# Designing an antibody Fv against a YcfA family protein

The target was a YcfA family protein from Halobacteria, possibly a single domain of it.

Target sequence: MGRRRYSGEDVRKVLVNHGPFYVDRIRGDHYILRWEPPADHDSSSRTVPVPDHDDLSTGTLRAIGEQAGMKDFQAFLDWLDRNS

Starting Fv, numbered sequentially along each chain: VH: EVQLVESGAEVKKPGASVKVSCKASGYTFTKYPMHWVRQAPGQRLEWMGWILADNGKTKYSQKFQDRVTITRDTSASTAYMELSSLRSEDTAIYYCARPVRENIFDFDYGRFGNARYWGQGTLVTVSS VL: QSALTQPASVSGSPGQSITISCTGTSSDIGGGGYVSWFQQHPGKAPKLMLYDVSKRPSGVSSRFSGSKSGNTASLTISGLQAEDEADYYCSSGTKSGKLVFGGGTKLTVL

Modelled complex:
């Protein structure tokens, strides 16, 4: 696992500011991010729940990356690092 | 500093082909798509296509899809646009352009039309 | 391929606000296509003024703003200045993952 800590706030900000996502709503401890493709079918719409926690687990980061449609997990982490 | 430097002006006869290069610097070439856009004298901008630098996938405008080939060489950080069967109406300035956002997602390449950085343009003149 | 529709020209006086429209279809602007606006001075490459409808890249004045409603996007320039005189193009993504530009609008500052 990478040695860097990733907070939900940092991940959310990168997904919104450097990705196509917007905050759709807040549910409990989670920001619900969404993306609706202008060129894709409805099955390509994405909903990405991001916990508002200080230190996201590797498993949580993997789930976020997969839900966001990232090409691979290490690329996702590298992208977070250069945009935080 | 991000820079896109295109190859020099070209003069071609009808029926020939032209290949314009676009050398990128100041960023990681494979992380971004590259667009090709042309503009005939006094005319509007026309999108020709894009290429994903990491895997070479392309999407072309319907108008150009039978005549345009967009490629890249990742070791040279260079994109190429080749237009075949040239006609006089292909006389134009050809631009490469890089969008704001990285190609980090496996979906929706159309969102990359926000061309942040532009090459200086390559004039291609097609005359008899 | 369909072009987005822009007025051929608009004009305004220094200090005024002007708006340039860009109308598409449900296959582009109306289908959620991301809208960008470009400024082009004679002999120069286009410059990105707005992307994602209303976002300004660094170095672009807050006098430039954008909005979208239905199939129509709008670029508004407030506090019009002589150097704003240029051609303006909109663009949008399409449902097929392609891009389309508008026909361009010549802005004259009188």
């Amino acid at each position: 696992m990478g040695r860097r800590r990733y907070s939900g706030e940092d991940v959310r900000k990168v997904l919104v500011n450097h990705g196509p996502f917007y905050v759709d709503r807040i549910r409990g401890d989670h920001y619900i991010l969404r993306w609706e493709p202008p060129a894709d079918h409805d099955s390509s719409s994405r909903t990405v729940p991001v916990p508002d926690h200080d230190d996201l687990s590797t498993g949580t980061l993997r789930a976020i990356g997969e839900q966001a449609g990232m090409k691979d997990f290490q690329a996702f982490l590298d992208w977070l690092d250069r945009n935080s | 500093e991000v820079q896109l430097v295109e190859s020099g002006a070209e003069v071609k006869k009808p029926g020939a082909s032209v290949k314009v290069s676009c050398k990128a610097s100041g960023y990681t070439f494979t992380k971004y798509p590259m667009h090709w856009v042309r503009q005939a004298p006094g005319q509007r901008l026309e999108w020709m296509g894009w290429i994903l630098a990491d895997n070479g996938k392309t999407k072309y405008s319907q108008k150009f899809q039978d005549r345009v080939t967009i490629t890249r060489d990742t070791s040279a950080s260079t994109a190429y646009m080749e237009l075949s069967s040239l006609r006089s109406e292909d006389t134009a300035i050809y631009y490469c352009a890089r969008p704001v956002r990285e190609n980090i997602f496996d979906f929706d390449y159309g969102r990359f039309g926000n061309a942040r950085y532009w090459g200086q343009g390559t004039l291609v003149t097609v005359s008899s | 391929q369909s072009a987005l529709t822009q007025p051929a020209s608009v004009s305004g006086s220094p200090g005024q606000s002007i708006t340039i429209s860009c109308t598409g279809t449900s296959s582009d602007i109306g289908g959620g296509g991301y809208v960008s606006w470009f400024q082009q001075h004679p002999g120069k490459a286009p410059k990105l003024m707005l992307y994602d409808v209303s976002k300004r890249p660094s170095g672009v004045s807050s006098r430039f703003s954008g909005s979208k409603s239905g199939n129509t996007a709008s670029l508004t320039i407030s506090g019009l200045q002589a150097e704003d005189e240029a051609d303006y193009y909109c663009s949008s993504g399409t449902k097929s993952g392609k891009l389309v530009f508008g026909g361009g609008t010549k802005l004259t500052v009188l």

Every structure here was predicted, and every judgment about binding rests on those models rather than on measurement.

## CDR-H3 and CDR-L1

The first variant made heavy-chain F107R in CDR-H3. The starting design had no reliable pose, so F107 had no known contacts. Modelled with the target, the variant was seemingly a weaker binder. It also failed to dock convincingly, leaving no contacts to explain the decline, and the mutation was dropped.

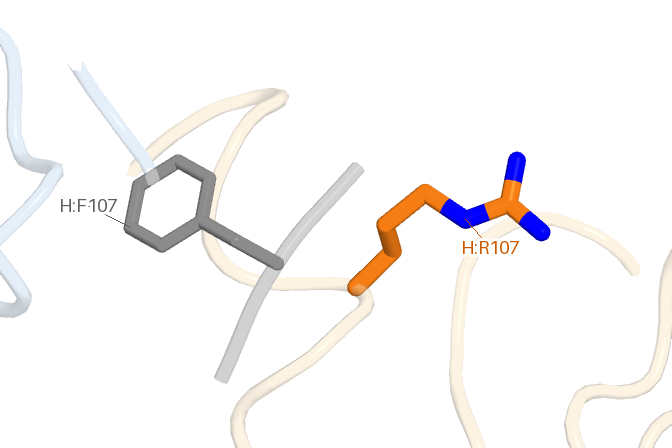
Heavy-chain F107R, with the old binder laid onto the new pose; close-ups show old side chains in gray, new ones in orange and target residues in blue, though none is near enough here. Here and below, any dashes link polar atoms that lie close in one sampled model; some don't hold up in repeat predictions, and the text doesn't count them.

Light-chain Y34Q replaced a CDR-L1 tyrosine whose partners were likewise unknown. Versus the parent sequence, still the starting design, it was predicted to bind about equally well. The glutamine only grazed target P20, probably too little to matter, and was not kept.

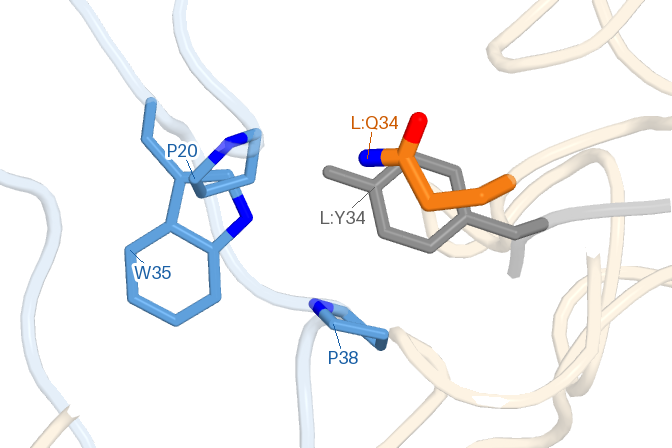
Light-chain Y34Q with target P20, W35 and P38.

Heavy-chain F105M exchanged another unplaced CDR-H3 ring for a flexible hydrophobic chain. In this model, it appeared to leave binding much the same. The pose remained uncertain, so little was learned about the position, and the parent stayed unchanged.

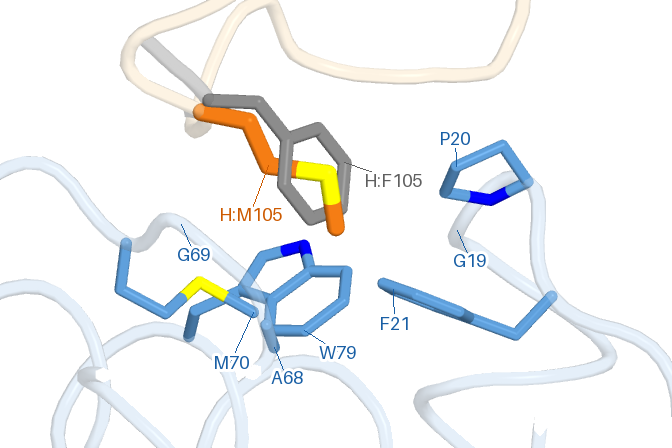
Heavy-chain F105M with target residues including P20, F21, M70 and W79.

## Around target G69, M70 and K71

Heavy-chain N103D and D106E added one negative charge and extended another, at CDR-H3 positions with no established contacts. The modelled variant was seemingly a stronger binder and became the parent sequence. A defined pose emerged: heavy-chain D103 formed a salt bridge with target K71, while heavy-chain E106 lay against target G69, M70 and K71 and made a backbone-to-backbone hydrogen bond with G69. Charge pairing plausibly anchored the loop, although this variant could not separate the two mutations.

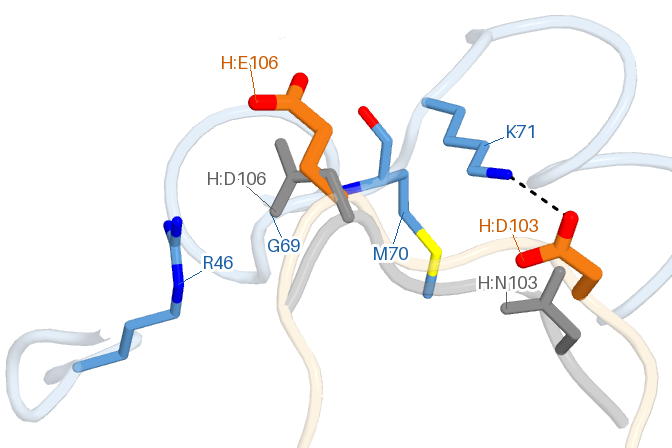
Heavy-chain N103D and D106E with target R46, G69, M70 and K71.

Next came heavy-chain F105V with light-chain G32I. Heavy-chain F105 had nestled among target G19, P20, F21, M70 and W79, while light-chain G32 had brushed target P38. Versus the parent, the pair was predicted to bind far worse and was discarded. The pose was no longer dependable. Valine was probably too small for that hydrophobic patch, but replacing glycine could also have strained CDR-L1.

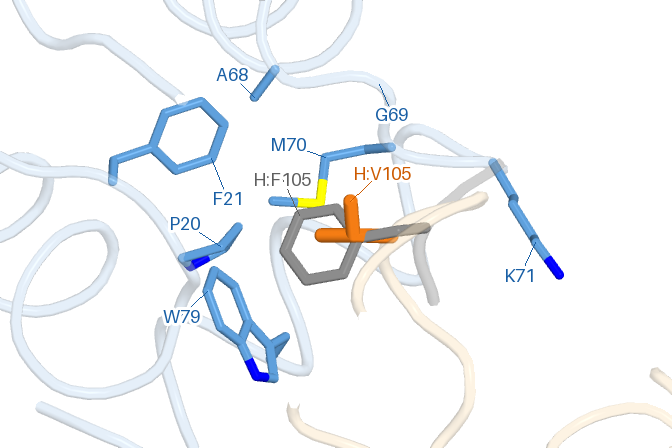
Heavy-chain F105V with target residues including P20, F21, M70 and W79.

## The flanks near target H18, R82 and P38

Heavy-chain K31T, R101F and D108N were combined with light-chain G31S. On the heavy chain, K31 in CDR-H1 had sat near the similarly charged target R82, R101 had skimmed target H18 and G19, and D108 had grazed target W35. Light-chain G31 had lightly touched target P38 and A39. In this model, the mutations appeared to improve binding, and all four were carried forward.

Heavy-chain T31 now rested on target R82 and heavy-chain F101 on target H18 and G19, while heavy-chain N108 had no stable partner. Light-chain S31 met target A39 through packing and a backbone hydrogen bond. Elsewhere, heavy-chain E102 gained a hydrogen bond to target N83 and light-chain Y34 settled on target P38, though heavy-chain E106 stopped packing on target K71. Less repulsion and closer packing probably helped, but no single mutation could be credited.

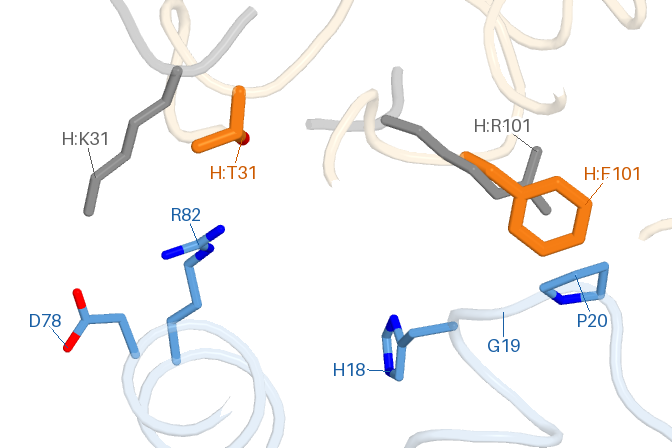
Heavy-chain R101F and K31T with target H18, G19, P20, D78 and R82.

Heavy-chain E106W and light-chain G32W introduced large rings. The glutamate had packed and hydrogen-bonded at target G69, and the glycine had brushed target P38 and A39. Modelled in complex, the variant was seemingly a much weaker binder and was set aside. Heavy-chain W106 kept the backbone bond and leaned on target K71, light-chain W32 pressed on target P38, and heavy-chain T31 lost target R82. These contacts hardly explained so large a drop, though losing an acid beside basic target residues may have contributed.

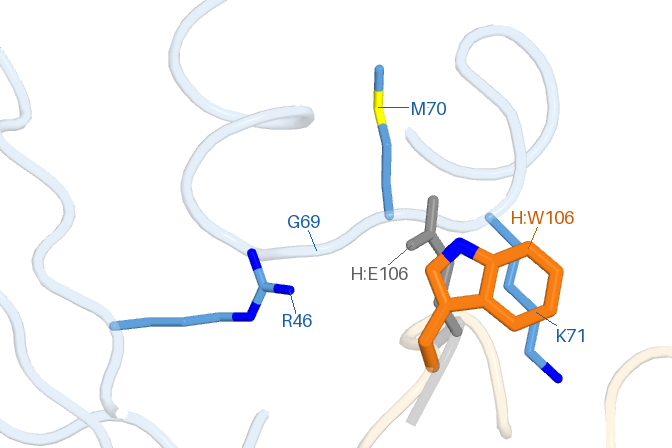
Heavy-chain E106W with target R46, G69, M70 and K71.

Heavy-chain F101W and N108G were tried with light-chain Y34A. Heavy-chain F101 had covered target H18 and G19, N108 had lacked a steady contact, and light-chain Y34 had packed on target P38 and hydrogen-bonded to target W35. Versus the parent, predicted binding was far worse, so none was kept. No trustworthy pose remained. Crowding by tryptophan, a floppier loop or the missing tyrosine could each have been responsible.

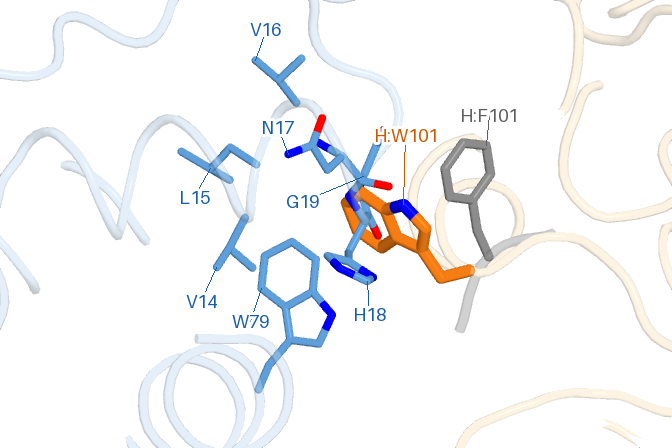
Heavy-chain F101W, laid onto the earlier design's pose, with target residues including N17, H18, G19 and W79.

## CDR-H3 along target P20, K71 and W79

Heavy-chain Y109M replaced a ring that had rested on target P20. In this model, it appeared to leave the Fv much worse at binding, and tyrosine was retained. This lone mutation unsettled the whole pose. Aromatic faces stack well against proline, and flexible methionine presumably could not offer the same support.

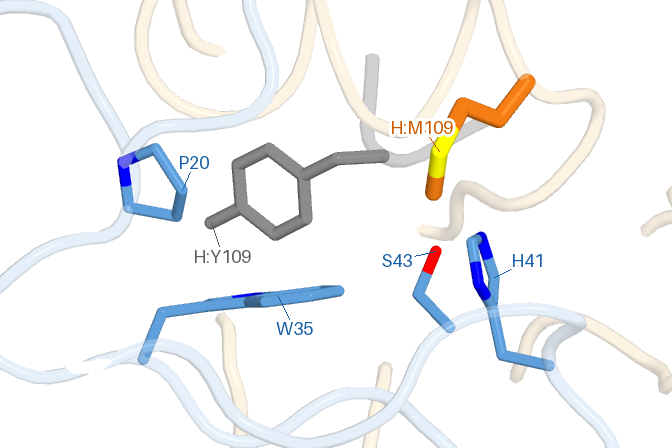
Heavy-chain Y109M, laid onto the earlier design's pose, with target P20, W35, H41 and S43.

Heavy-chain D103H changed the residue that had held target K71 through a salt bridge and a backbone hydrogen bond. The modelled variant was seemingly a far weaker binder and was rejected. It had no convincing pose. Histidine offers lysine no negative charge, so this single mutation suggested that the salt bridge was an anchor.

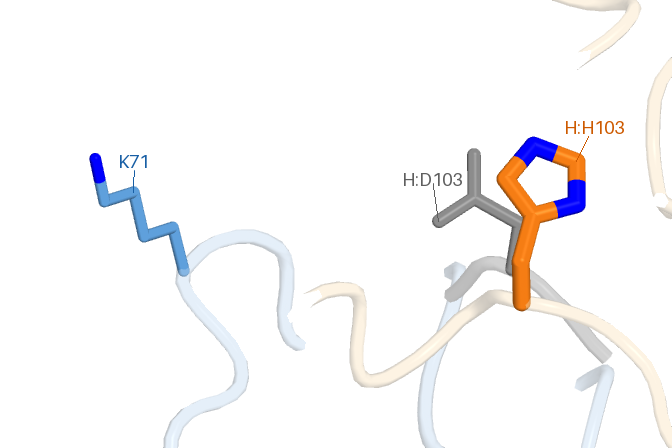
Heavy-chain D103H with target K71.

Heavy-chain I104L, F105W and E106D were all conservative. I104 had packed on target M70 and W79 and bonded backbone to backbone with target K71. F105 had filled its hydrophobic patch, and E106 had held target G69. Versus the parent, the trio was predicted to bind worse and was dropped.

Leucine preserved the contacts, tryptophan traded target G19 for A68, and aspartate added a salt bridge with target R46. However, heavy-chain T31 lost target R82, and heavy-chain E102 lost its bond to target N83. A small shift of the loop may have cost more at the edge than the new bridge repaid.

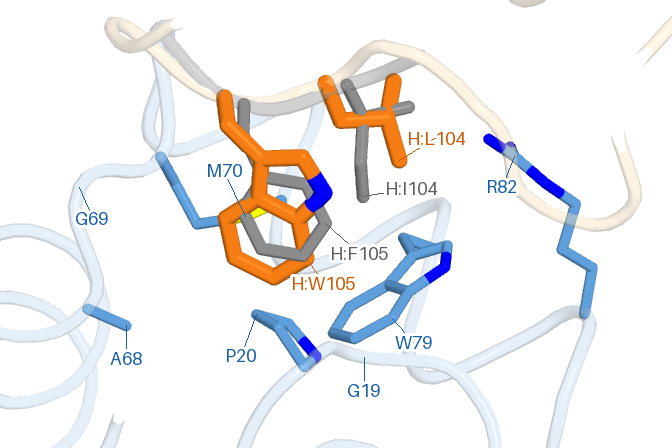
Heavy-chain F105W and I104L with target residues including G19, P20, A68, M70 and W79.

## The rim from target R82 to H41

Heavy-chain T31E, D54Q, E102W and F112I came together. T31 had lain against target R82, and E102 had formed a salt bridge with that arginine and a hydrogen bond to target N83. D54 in CDR-H2 and F112 had only skimmed target K71 and H41, respectively. In this model, binding appeared far worse, and the parent stood. The Fv no longer docked reliably. Losing the glutamate's polar pairings was a plausible cause, though untested alone.

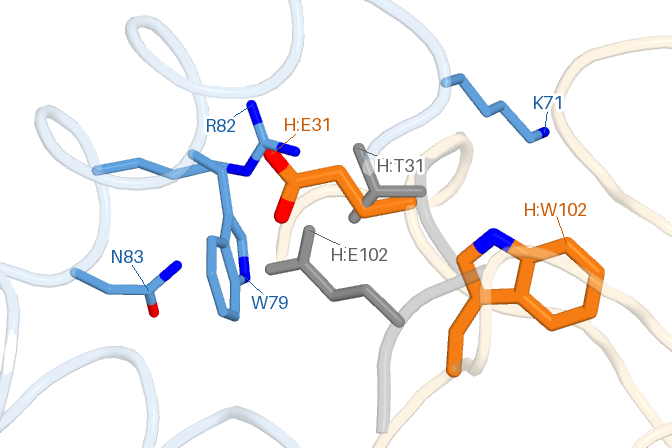
Heavy-chain E102W and T31E, laid onto the earlier design's pose, with target K71, W79, R82 and N83.

Heavy-chain P33A, N55D and Y109F altered all three heavy-chain CDRs. P33 and N55 had made no lasting contact, while Y109 had rested on target P20. Modelled with the target, this variant was seemingly a stronger binder and became the parent sequence. Heavy-chain A33 and D55 still had no steady partners, but F109 covered target G19 as well as P20. Together with the methionine result, this suggested that the ring mattered and the hydroxyl was dispensable, although the gain could have come from any of the three.

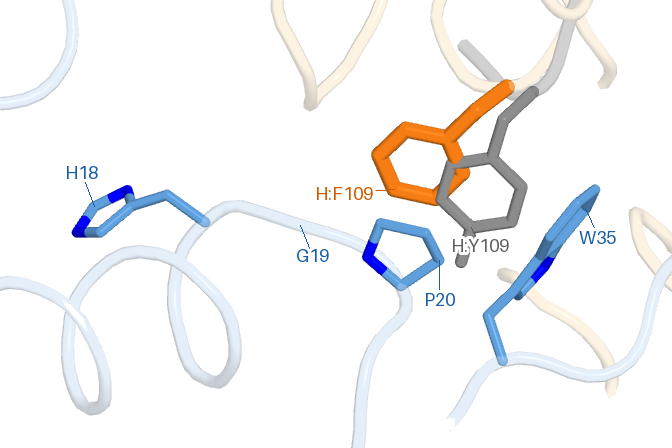
Heavy-chain Y109F with target H18, G19, P20 and W35.

Heavy-chain F101L, I104W and E106Y were paired with light-chain G33T. On the heavy chain, F101 had packed on target H18, I104 on target M70 and W79, and E106 on target G69, with the latter two also making backbone bonds. Light-chain G33 had grazed target P38. Versus the parent, the set was predicted to bind far worse and was abandoned. No dependable pose survived, perhaps because two bulky rings disturbed the backbone pairing, though the other mutations could have shared the blame.

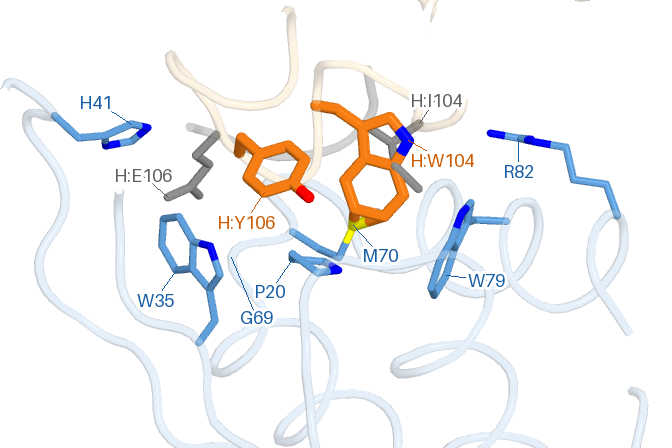
Heavy-chain I104W and E106Y with target residues including G69, M70 and W79.

Heavy-chain N108D restored the original aspartate where asparagine had found no stable partner. In this model, it appeared to improve binding and was kept. Heavy-chain D108 only brushed target H41, while heavy-chain F105 regained target G19. Those small changes did not fully explain the gain, which may have reflected loop shape or attraction to nearby basic target residues.

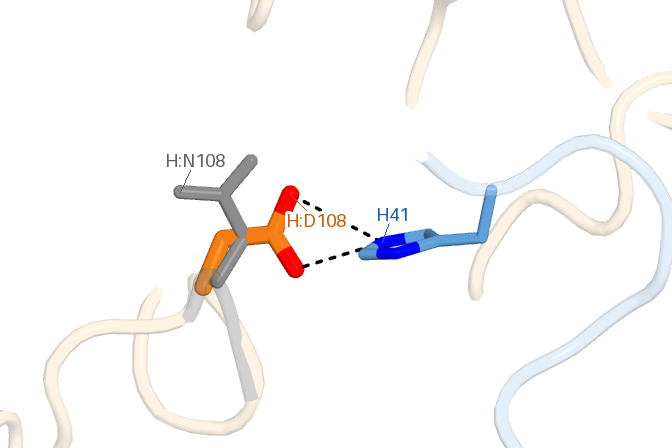
Heavy-chain N108D with target H41.

## What this target wants from a binder

That last variant was the best overall, with a confidently modelled interface and far better predicted binding than the start. It carried heavy-chain K31T, P33A, N55D, R101F, N103D, D106E and Y109F, plus light-chain G31S.

Final design: VH: EVQLVESGAEVKKPGASVKVSCKASGYTFTTYAMHWVRQAPGQRLEWMGWILADDGKTKYSQKFQDRVTITRDTSASTAYMELSSLRSEDTAIYYCARPVFEDIFEFDFGRFGNARYWGQGTLVTVSS VL: QSALTQPASVSGSPGQSITISCTGTSSDIGSGGYVSWFQQHPGKAPKLMLYDVSKRPSGVSSRFSGSKSGNTASLTISGLQAEDEADYYCSSGTKSGKLVFGGGTKLTVL

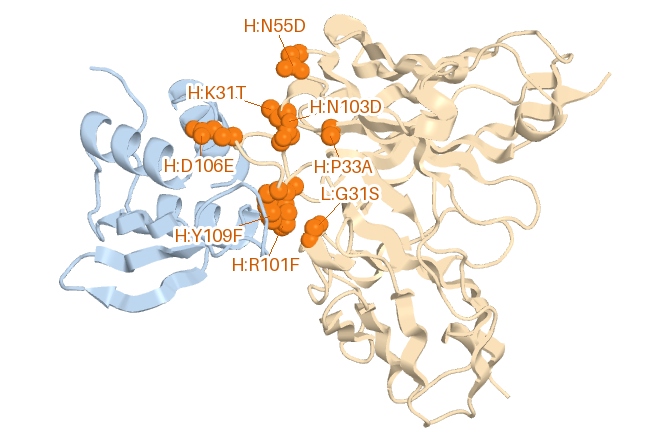
The final complex, with the target pale blue, the binder pale orange and side chains that differ from the start as orange spheres.

The predictions favored an interface carried by CDR-H3, with acids facing the target's basic residues. Heavy-chain E102 paired with target R82 and hydrogen-bonded to target W79 and N83, heavy-chain D103 paired with target K71, and heavy-chain E106 with target R46. Aspartate was also preferred over asparagine at heavy-chain 108.

Hydrophobic side chains supplied the packing. Heavy-chain I104 and F105 covered target M70 and W79, with F105 extending across target G19, P20 and F21. Heavy-chain F107 met target P20, W35, R46 and G69, while heavy-chain F101 and F109 rested on target H18 and G19–P20, respectively. Backbone bonds from heavy-chain I104 to target K71 and from heavy-chain E106 to target G69 held the loop in register.

The single mutations argued against losing the acid at heavy-chain 103 or the rings at 107 and 109. Less conclusively, combined mutations disfavored extra bulk at heavy-chain 101, 102 and 104–106 or light-chain 32 and 33, and a small side chain at heavy-chain 105. Positive charge near target R82 or K71 also looked worth avoiding, although heavy-chain R111 remained beside K71 and its replacement was never tested.